# Shaping a helical minibinder against RsfS

The target was the bacterial ribosomal silencing factor RsfS: MNNLDIAKAIGKAAQDKKASRLVIQDLRNRSDICDYQVVCSASSDRQTQAICSSIEEYLKKNLQVRPIAIEGKQTGHWILIDYGSVIVHVFLEEIRDYYALEDLWSDADLVHLED

The starting binder had 65 residues: SRIEELKGLIEQLAQYIENAEEAREKALENGEDEEEVDEKYKRRKRYLLHMKRQAQEELEEEINQ

Modelled complex:
Amino acid sequence: MNNLDIAKAIGKAAQDKKASRLVIQDLRNRSDICDYQVVCSASSDRQTQAICSSIEEYLKKNLQVRPIAIEGKQTGHWILIDYGSVIVHVFLEEIRDYYALEDLWSDADLVHLED
Amino acid sequence: SRIEELKGLIEQLAQYIENAEEAREKALENGEDEEEVDEKYKRRKRYLLHMKRQAQEELEEEINQ
């Protein structure tokens, strides 16, 4: 199982719970720390938590992959899910806009999910 | 303001970094193998530190405008 397959499965699970502004970034040529970064958003903390649970369940069931750690799930404002070489961010929309995190990641190549 | 936004981001990143170190310490106290524990936690800590450094550099630029 390669890290691209993991990143794409995360994206699909997030879309199943209506995540918005889903972005998958390929960091392999920019960082030796992680290969991919997945960022998405939701309108409520219940929805961010549901997206996180969807990702966990989908990857466990379909890929037999579990996260090393999950941060921020209790509040649902900014959830970080550590899958090793793939890092996931699930944000409340207003928190993502408040931090303007796109400025930190603007140089990365994008991975597109199949329609 | 952007300064307040960046300070909040830096604070949250600092909290996630502290959480990673606490998790590492607890894993070692529970007898987990040090090499396995470091593989799990040091990468995430470095990732978070890199983000925090970028946010701090942006904050300095905003203050000095």
């Amino acid at each position: 199982m390669n890290n691209l397959d993991i990143a794409k499965a995360i994206g699909k699970a997030a879309q199943d719970k209506k995540a918005s502004r889903l972005v998958i970034q390929d960091l392999r040529n920019r960082s030796d720390i992680c290969d991919y970064q997945v960022v998405c958003s939701a309108s409520s903390d219940r929805q961010t938590q549901a997206i996180c649970s969807s990702i966990e369940e989908y990857l466990k069931k379909n890929l037999q992959v579990r996260p090393i750690a999950i941060e921020g799930k209790q509040t649902g404002h900014w959830i970080l899910i550590d899958y090793g070489s793939v890092i996931v961010h699930v944000f409340l929309e207003e928190i993502r806009d408040y931090y303007a995190l796109e400025d930190l990641w603007s140089d990365a190549d994008l991975v597109h999910l199949e329609d | 303001s952007r300064i307040e936004e960046l300070k909040g981001l830096i604070e949250q990143l600092a909290q996630y970094i502290e959480n990673a170190e606490e998790a590492r310490e607890k894993a070692l106290e529970n007898g987990e193998d040090e090499e396995e524990v470091d593989e799990k936690y040091k990468r995430r800590k470095r990732y978070l530190l890199h983000m925090k450094r970028q946010a701090q550099e942006e904050l300095e630029e905003e203050i000095n405008q």

The site combined a strand surface, carrying the target's Glu71, Trp78, Leu80, Asp82 and His89, with a loop around Ile33 and a helical stretch running from Tyr98 to Leu104. The binder met it with two helices. Helix 1 ran from the target's Tyr98 past Trp78 to Glu71, while helix 2 reached Ile33, Asp82 and His89.

All structures and outcomes here came from computational prediction, and none was tested by experiment. Each step made several swaps in the binder and compared the variant with the running best, initially the starting design.

## The strand surface and its edges

Step 1 combined Arg2Met, Tyr16Phe, Asn19Asp and Tyr47Phe. The old residues all made hydrogen bonds to the target: Arg2 to the backbone of Tyr98 and Tyr99, Tyr16 to the backbone of Trp78, Asn19 to Glu71, and Tyr47 to Gln37 and His89. Predicted affinity was far lower, with no reliable binding mode. Each swap removed a side-chain hydrogen-bond donor, and the combined loss may have been too much.

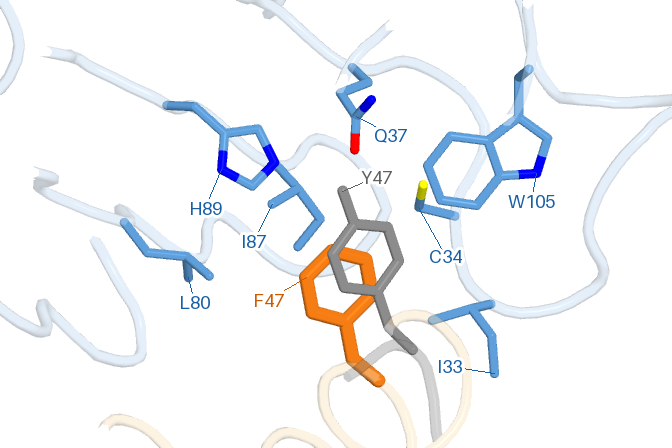
The binder's Tyr47Phe near the target's Gln37 and His89, with the old side chain gray, the new one orange and target residues blue. Here and below, any dashes link polar atoms that lie close in one sampled model; the description keeps to bonds found in a majority of the models.

Step 2 made Asn19Ser, Met51Glu and Gln54Glu. Asn19 had bonded to the target's Glu71, Met51 had rested on Trp78, His89 and Trp105, and Gln54 had grazed Leu104. The variant ranked far worse and could not be placed with confidence. Burying a carboxylate among aromatic rings is costly, making Glu51 a plausible culprit.

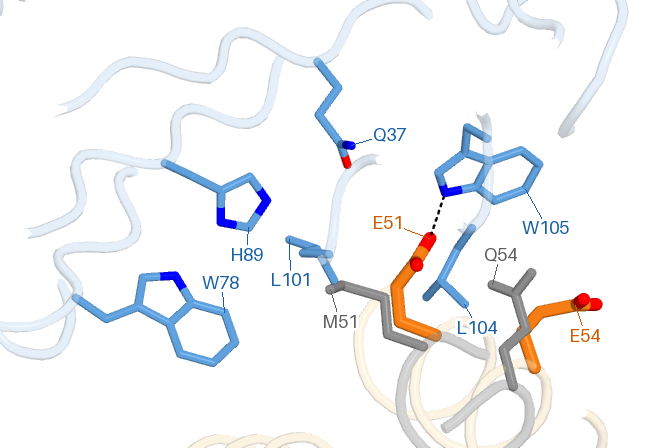
Met51Glu and Gln54Glu with the target's Trp78, His89, Leu104 and Trp105.

Step 3 brought Glu4Ala, Glu5Ala, Arg44Tyr and Gln54Tyr. Glu5 had leaned on the target's Tyr98, which Glu4 only brushed; Arg44 had formed a salt bridge with Asp82, and Gln54 had skimmed Leu104. This design came out behind in the prediction. Tyr44 spread over the target's Ala69, Leu80 and Asp82, Tyr54 met Leu104, and Ala5 stayed on Tyr98. The added packing perhaps failed to repay the lost salt bridge.

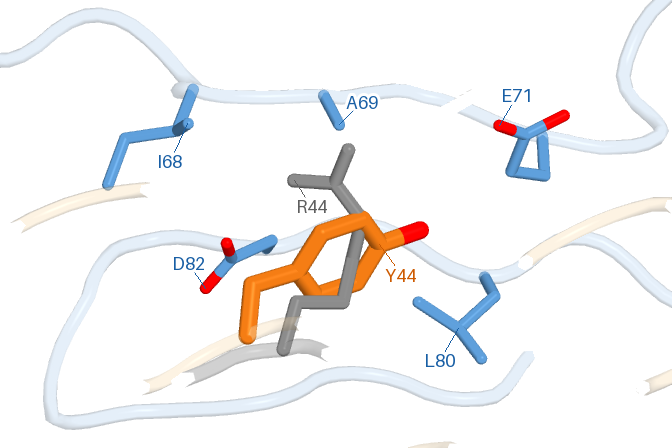
Arg44Tyr beside the target's Ala69, Leu80 and Asp82.

In step 4 the swaps were Arg2Ile, Asn19Asp and Arg43Phe. Arg2 and Asn19 had supplied their hydrogen bonds, and Arg43 had lain against the target's Ile33 and Gly84. The result ranked far worse, its position uncertain. Two positive charges had gone from beside an acidic site, and Asp19 may have repelled the target's Glu71.

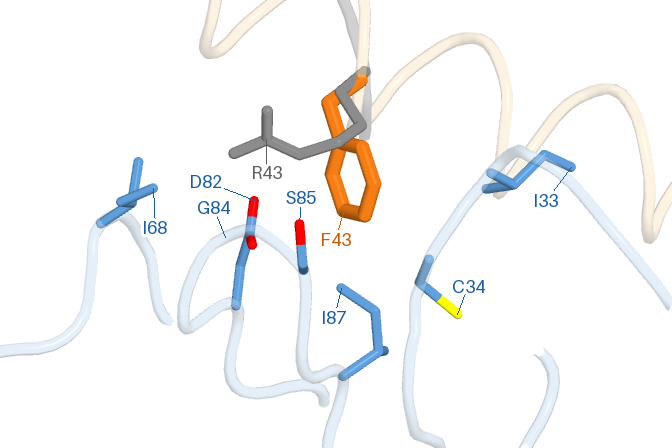
Arg43Phe near the target's Ile33, Asp82 and Gly84.

## The helical stretch and the aromatic center

Step 5 joined Glu5Asp, Arg43Glu, Ala55Phe and Glu58Met. Glu5 had touched the target's Tyr98 and Arg43 its Ile33 and Gly84, while Ala55 and Glu58 had hardly reached Leu104. Predicted affinity fell sharply, and no dependable complex emerged. Reversing a charge near the target's Asp82 was one likely cost; aspartate's poor fit in helices was another.

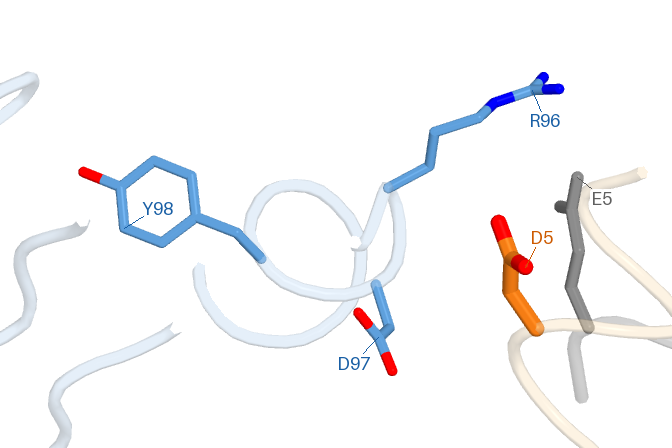
Glu5Asp beside the target's Asp97 and Tyr98.

Step 6 paired Leu9Tyr with Gln54Ile. Leu9 had nestled among the target's Trp78, Tyr99 and Leu101, and Gln54 had lightly touched Leu104. The pair came out far behind in the prediction, without a convincing placement. A rigid ring may have been too large for leucine's space, though Ile54 could also have contributed.

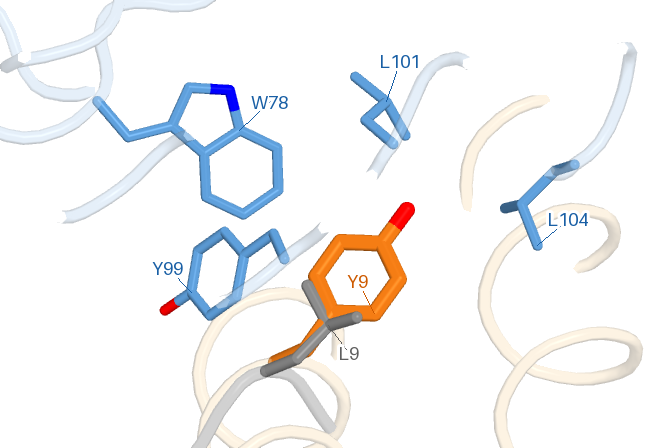
Leu9Tyr among the target's Trp78, Tyr99 and Leu101.

Step 7 tried Arg44Lys, Gln54Ile and Glu58Ile. Arg44 had paired with the target's Asp82, and the other two had sat at the fringe of Leu104. The design ranked far worse, and its docking was unresolved. Keeping the charge at position 44 was not enough, and two beta-branched isoleucines may have weakened helix 2.

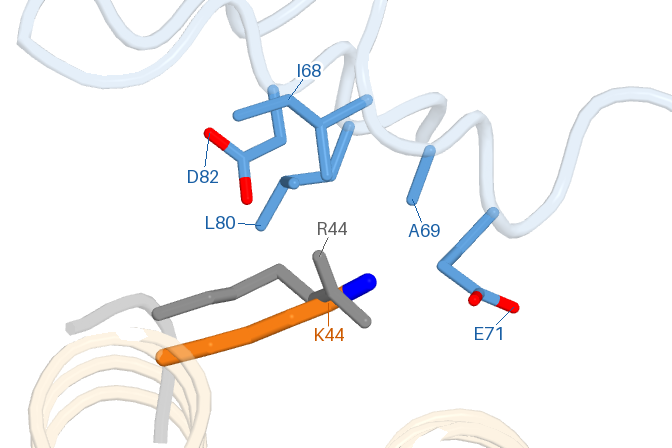
Arg44Lys near the target's Glu71 and Asp82.

Step 8 introduced Leu9Met, Tyr16Trp and His50Leu. Leu9 had touched the target's Trp78, Tyr99 and Leu101; Tyr16 had covered Glu71, Trp78 and Leu80 while bonding to the Trp78 backbone; His50 had lacked a lasting partner. Predicted affinity was higher, and this became the running best. Leu50 now contacted the target's Ile33 and Trp105, Trp16 covered the same patch without the hydrogen bond, and Met9 kept Trp78 and Tyr99. Better hydrophobic coverage probably outweighed the losses, which included the binder's Met51 leaving the target's Trp105.

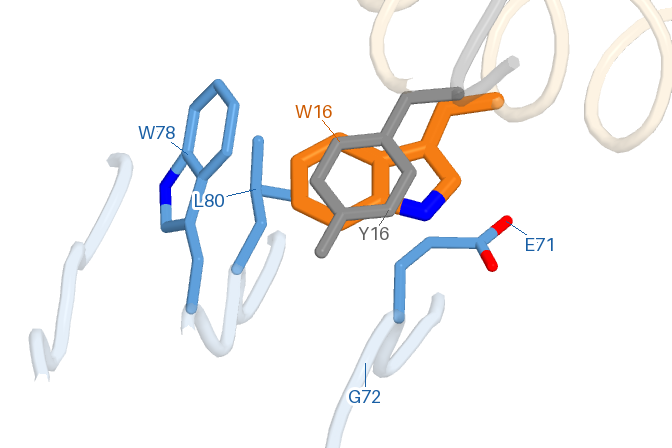
Tyr16Trp over the target's Glu71, Trp78 and Leu80.

Step 9 applied Met9Gln, Asn19Tyr, Arg43Met and Arg44Phe. On the target, Met9 had touched Trp78 and Tyr99, Asn19 had bonded to Glu71, Arg43 had met Ile33 and Gly84, and Arg44 had paired with Asp82. The variant ranked far worse and found no trustworthy fit. Putting a polar group in a hydrophobic spot while stripping polar partners from acidic residues probably mismatched both regions.

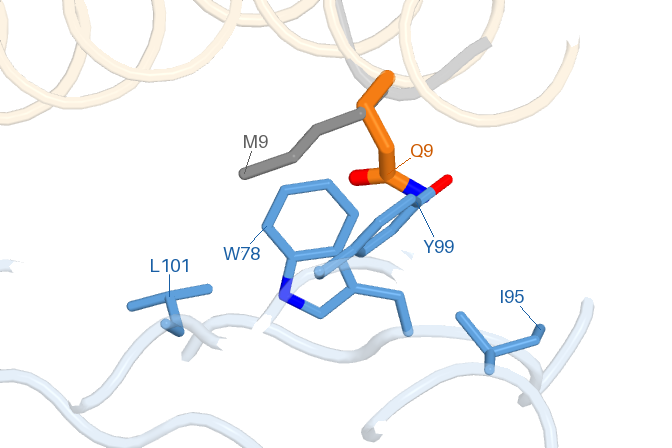
Met9Gln, overlaid on the earlier design's pose, near the target's Trp78 and Tyr99.

Step 10 comprised Met9Trp, Trp16Ile, Asn19His and Tyr47Ile. Met9 and Trp16 had flanked the target's Trp78, and Asn19 had held Glu71. Tyr47 had contacted the target's Ile33, Cys34, Ile87 and Trp105 and bonded to Gln37 and His89. Predicted affinity was much lower, with no credible arrangement of the chains. Isoleucine could hardly have filled either aromatic's place, and Trp9 may have crowded its neighbors.

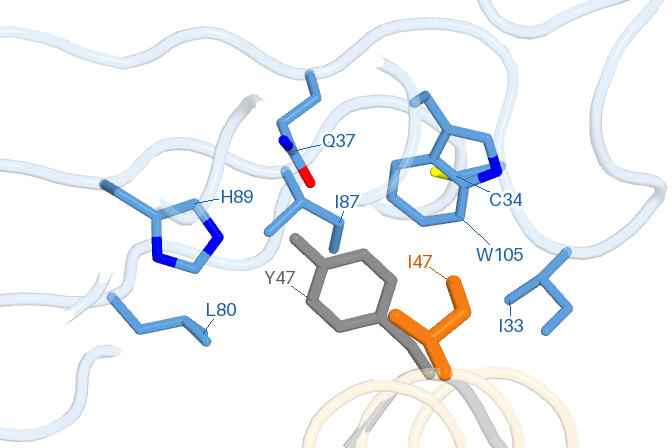
Tyr47Ile, overlaid on the earlier design's pose, near the target's Gln37, Ile87 and His89.

Step 11 changed helix 1 through Glu5Asp, Gln12Ala and Leu13Lys. Glu5 had rested on the target's Tyr98, and Gln12 and Leu13 on Trp78. It came out far behind in the prediction, and the binder's location was unclear. Shortening one neighbor of that tryptophan and charging another likely spoiled its hydrophobic cover.

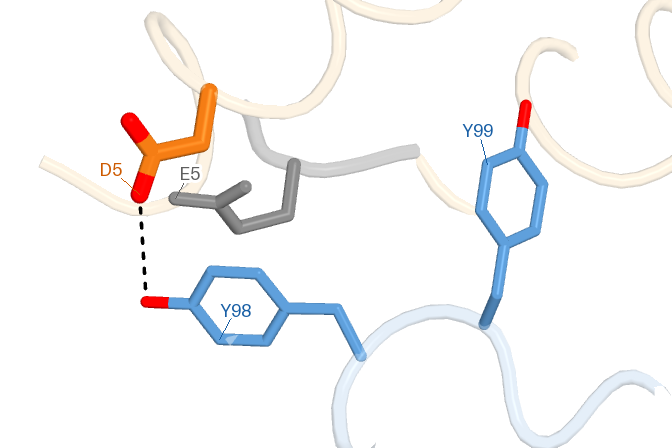
Glu5Asp next to the target's Tyr98 and Tyr99.

Step 12 made the reversions Met9Leu and Trp16Tyr, along with Gln54Lys. Met9 and Trp16 had bordered the target's Trp78, and Gln54 by now lay against Leu104. The design ranked worse. Yet Tyr16 regained its hydrogen bond, and Lys54 bonded to the target's Leu104 backbone and touched Trp105. Since Leu50 remained, either Met9 or Trp16 had apparently been useful, or Lys54 carried a cost that its contacts did not show.

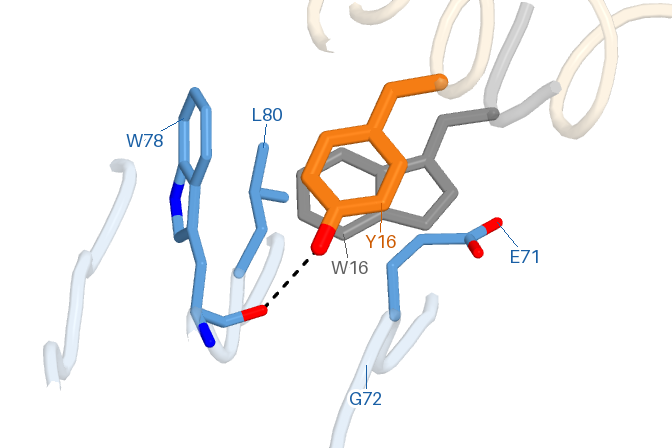
Trp16Tyr against the target's Glu71, Trp78 and Leu80.

## The acidic patch and the rim

Step 13 grouped Glu5Gln, Arg43Lys and Arg44Lys. Glu5 had contacted the target's Tyr98, Arg43 its Ile33 and Gly84, and Arg44 its Asp82. Predicted affinity dropped steeply. Gln5 gained a bond to the target's Tyr98 backbone, but Lys43 moved to Ser85 and Lys44 formed its salt bridge with Glu71. Lysine apparently could not reproduce the arginines' fit, despite matching their charge.

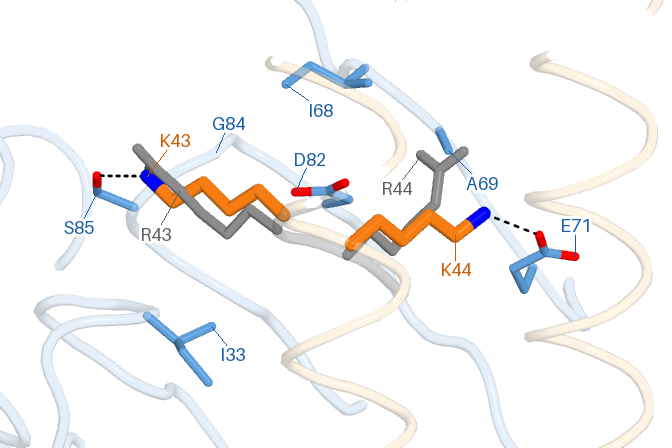
Arg43Lys and Arg44Lys near the target's Glu71, Asp82 and Ser85.

Step 14 used Glu5Ala and Gln54Tyr, at residues that had lain against the target's Tyr98 and Leu104, respectively. The variant came out ahead in the prediction and became the running best. Ala5 kept its contact, while Tyr54 stayed on the target's Leu104 and bonded to the backbone of Tyr99 and Ala100, plausibly anchoring helix 2. Both swaps had appeared in step 3, so that setback probably reflected their companions or the earlier background.

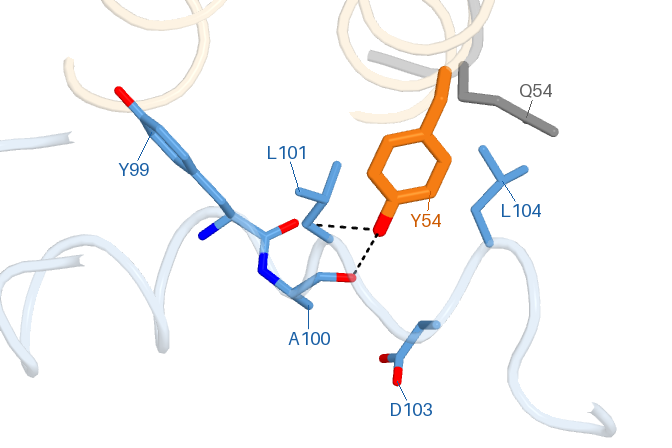
Gln54Tyr beside the target's Tyr99, Ala100 and Leu104.

Step 15 consisted of Arg2Gln, Leu13Asn and Arg44Phe. Arg2 had bonded to the target's Tyr98 backbone, Leu13 had pressed on Trp78, and Arg44 had paired with Asp82. This ranked far worse. Gln2 preserved the bond, Phe44 covered the target's Ala69, Leu80 and Asp82, and Arg43 took over the salt bridge. Asn13, however, scarcely reached the target's Trp78, suggesting that lost hydrophobic packing mattered.

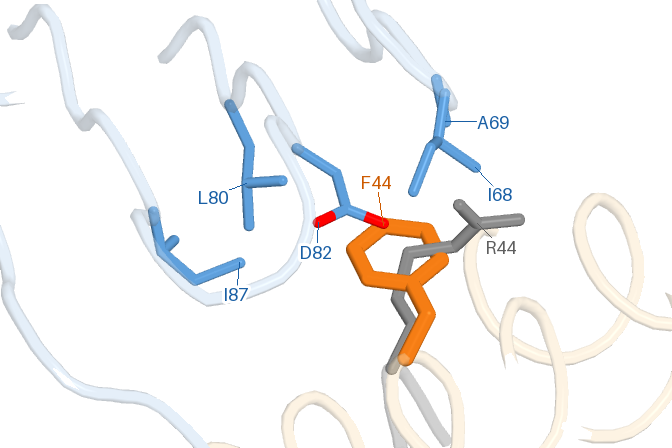
Arg44Phe over the target's Ala69, Leu80 and Asp82.

Step 16 coupled Arg2Val and Asn19Lys, replacing hydrogen-bond partners of the target's Tyr98 backbone and Glu71. Predicted affinity was far lower. Lys19 formed a salt bridge with the target's Glu71, but Val2 only touched Tyr98, and Tyr54 lost its bond to Ala100. The new ion pair seemingly did not compensate for a looser hold on the helical stretch.

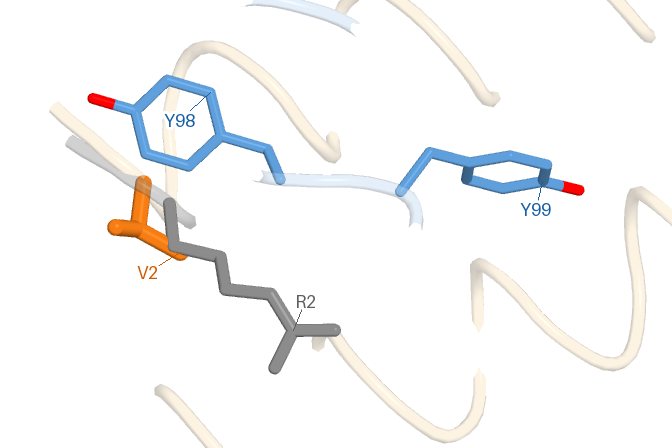
Arg2Val near the target's Tyr98 and Tyr99.

Step 17 tested Tyr41Trp and Arg44Leu. Tyr41 had made no consistent target contact, whereas Arg44 had formed the Asp82 salt bridge. The design ranked about the same, and the running best was kept. Trp41 reached the target's Ile68 and Ala69, and Leu44 lay against Asp82, while Arg43 lost its contact with Ile33 and its bond to Gly84. New packing may have roughly balanced the losses.

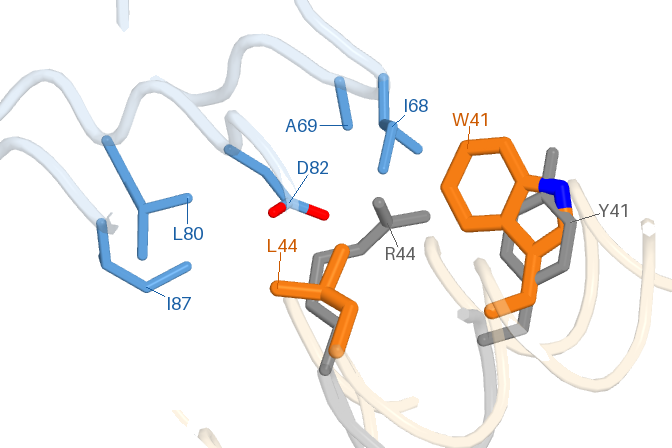
Tyr41Trp and Arg44Leu by the target's Ile68, Ala69 and Asp82.

Step 18 assembled Gly8Gln, Tyr41Trp and Met51Ile. Gly8 had just grazed the target's Tyr99, Tyr41 had no regular partner, and Met51 now rested on Leu101. The variant ranked better and was carried forward. Contacts did not explain the gain, since they were essentially unchanged and even Trp41 made none steadily. Replacing a flexible glycine may have stabilized helix 1.

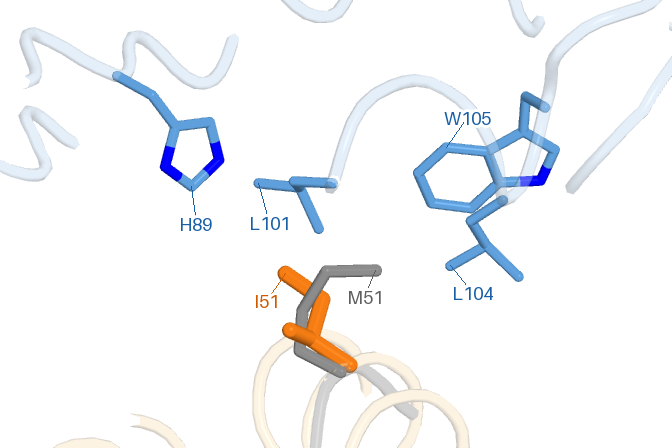
Met51Ile near the target's Leu101 and Trp105.

Step 19 brought together Leu13Ile, Gln15Glu, Glu22Arg and Arg44Leu. Leu13 had touched the target's Trp78 and Arg44 had paired with Asp82; Gln15 and Glu22 had no persistent target contacts. Predicted affinity was higher, giving a new running best. Ile13 kept the target's Trp78, which Ile51 now also reached, and Trp41 met Ala69. Leu44 lay against the target's Asp82 while Arg43 supplied the salt bridge. That division of labor may have helped, though Glu15 and Arg22, still without steady contacts, could have acted indirectly.

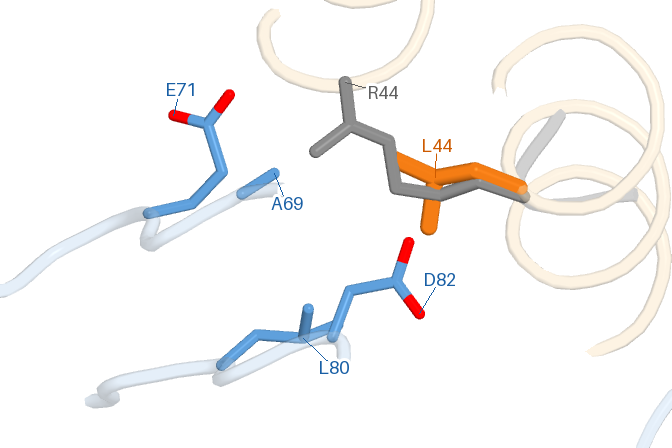
Arg44Leu beside the target's Leu80 and Asp82.

## The whole interface

The best design overall came from step 19 and retained the swaps of steps 8, 14 and 18. It ranked far better than the start, with a confidently predicted interface.

Its sequence was: SRIEALKQMIEQIAEWIENAERAREKALENGEDEEEVDEKWKRLKRYLLLIKRYAQEELEEEINQ

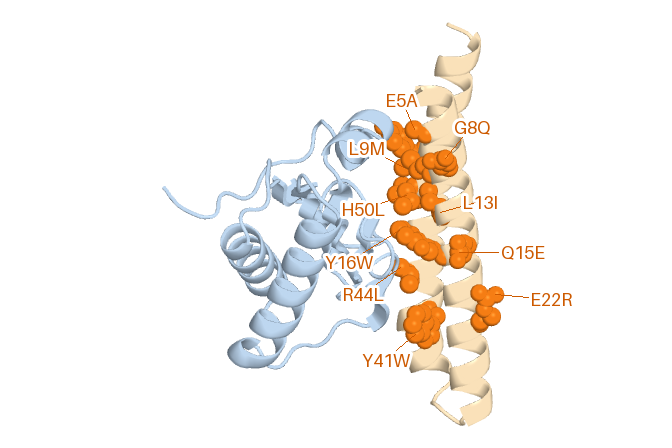
The final complex, with the target pale blue, the binder pale orange and side chains differing from the start as orange spheres.

Because swaps always came in groups, the preferences at single positions remained inferences. The predictions favored hydrophobic cover around the target's Trp78, provided by the binder's Met9, Ile13, Trp16 and Ile51, with Gln12 alongside. On helix 2 they favored Leu50 against the target's Ile33 and Trp105, and tyrosines that could both pack and hydrogen-bond: Tyr47 at the target's Gln37 and His89, and Tyr54 at its Ala100 backbone and Leu104.

Around this center, the favored designs kept Arg2 at the target's Tyr98 backbone, Asn19 at Glu71 and Arg43 near Asp82. Every variant that replaced one of these, or Tyr47, ranked far worse. Alanine sufficed at binder position 5, and leucine suited position 44 when Arg43 paired with the target's Asp82.

The predictions argued against polar or charged side chains at binder positions 9, 13 and 51, aromatic rings at 9 and 44, acids facing the target's carboxylates, and lysine as a stand-in for arginine.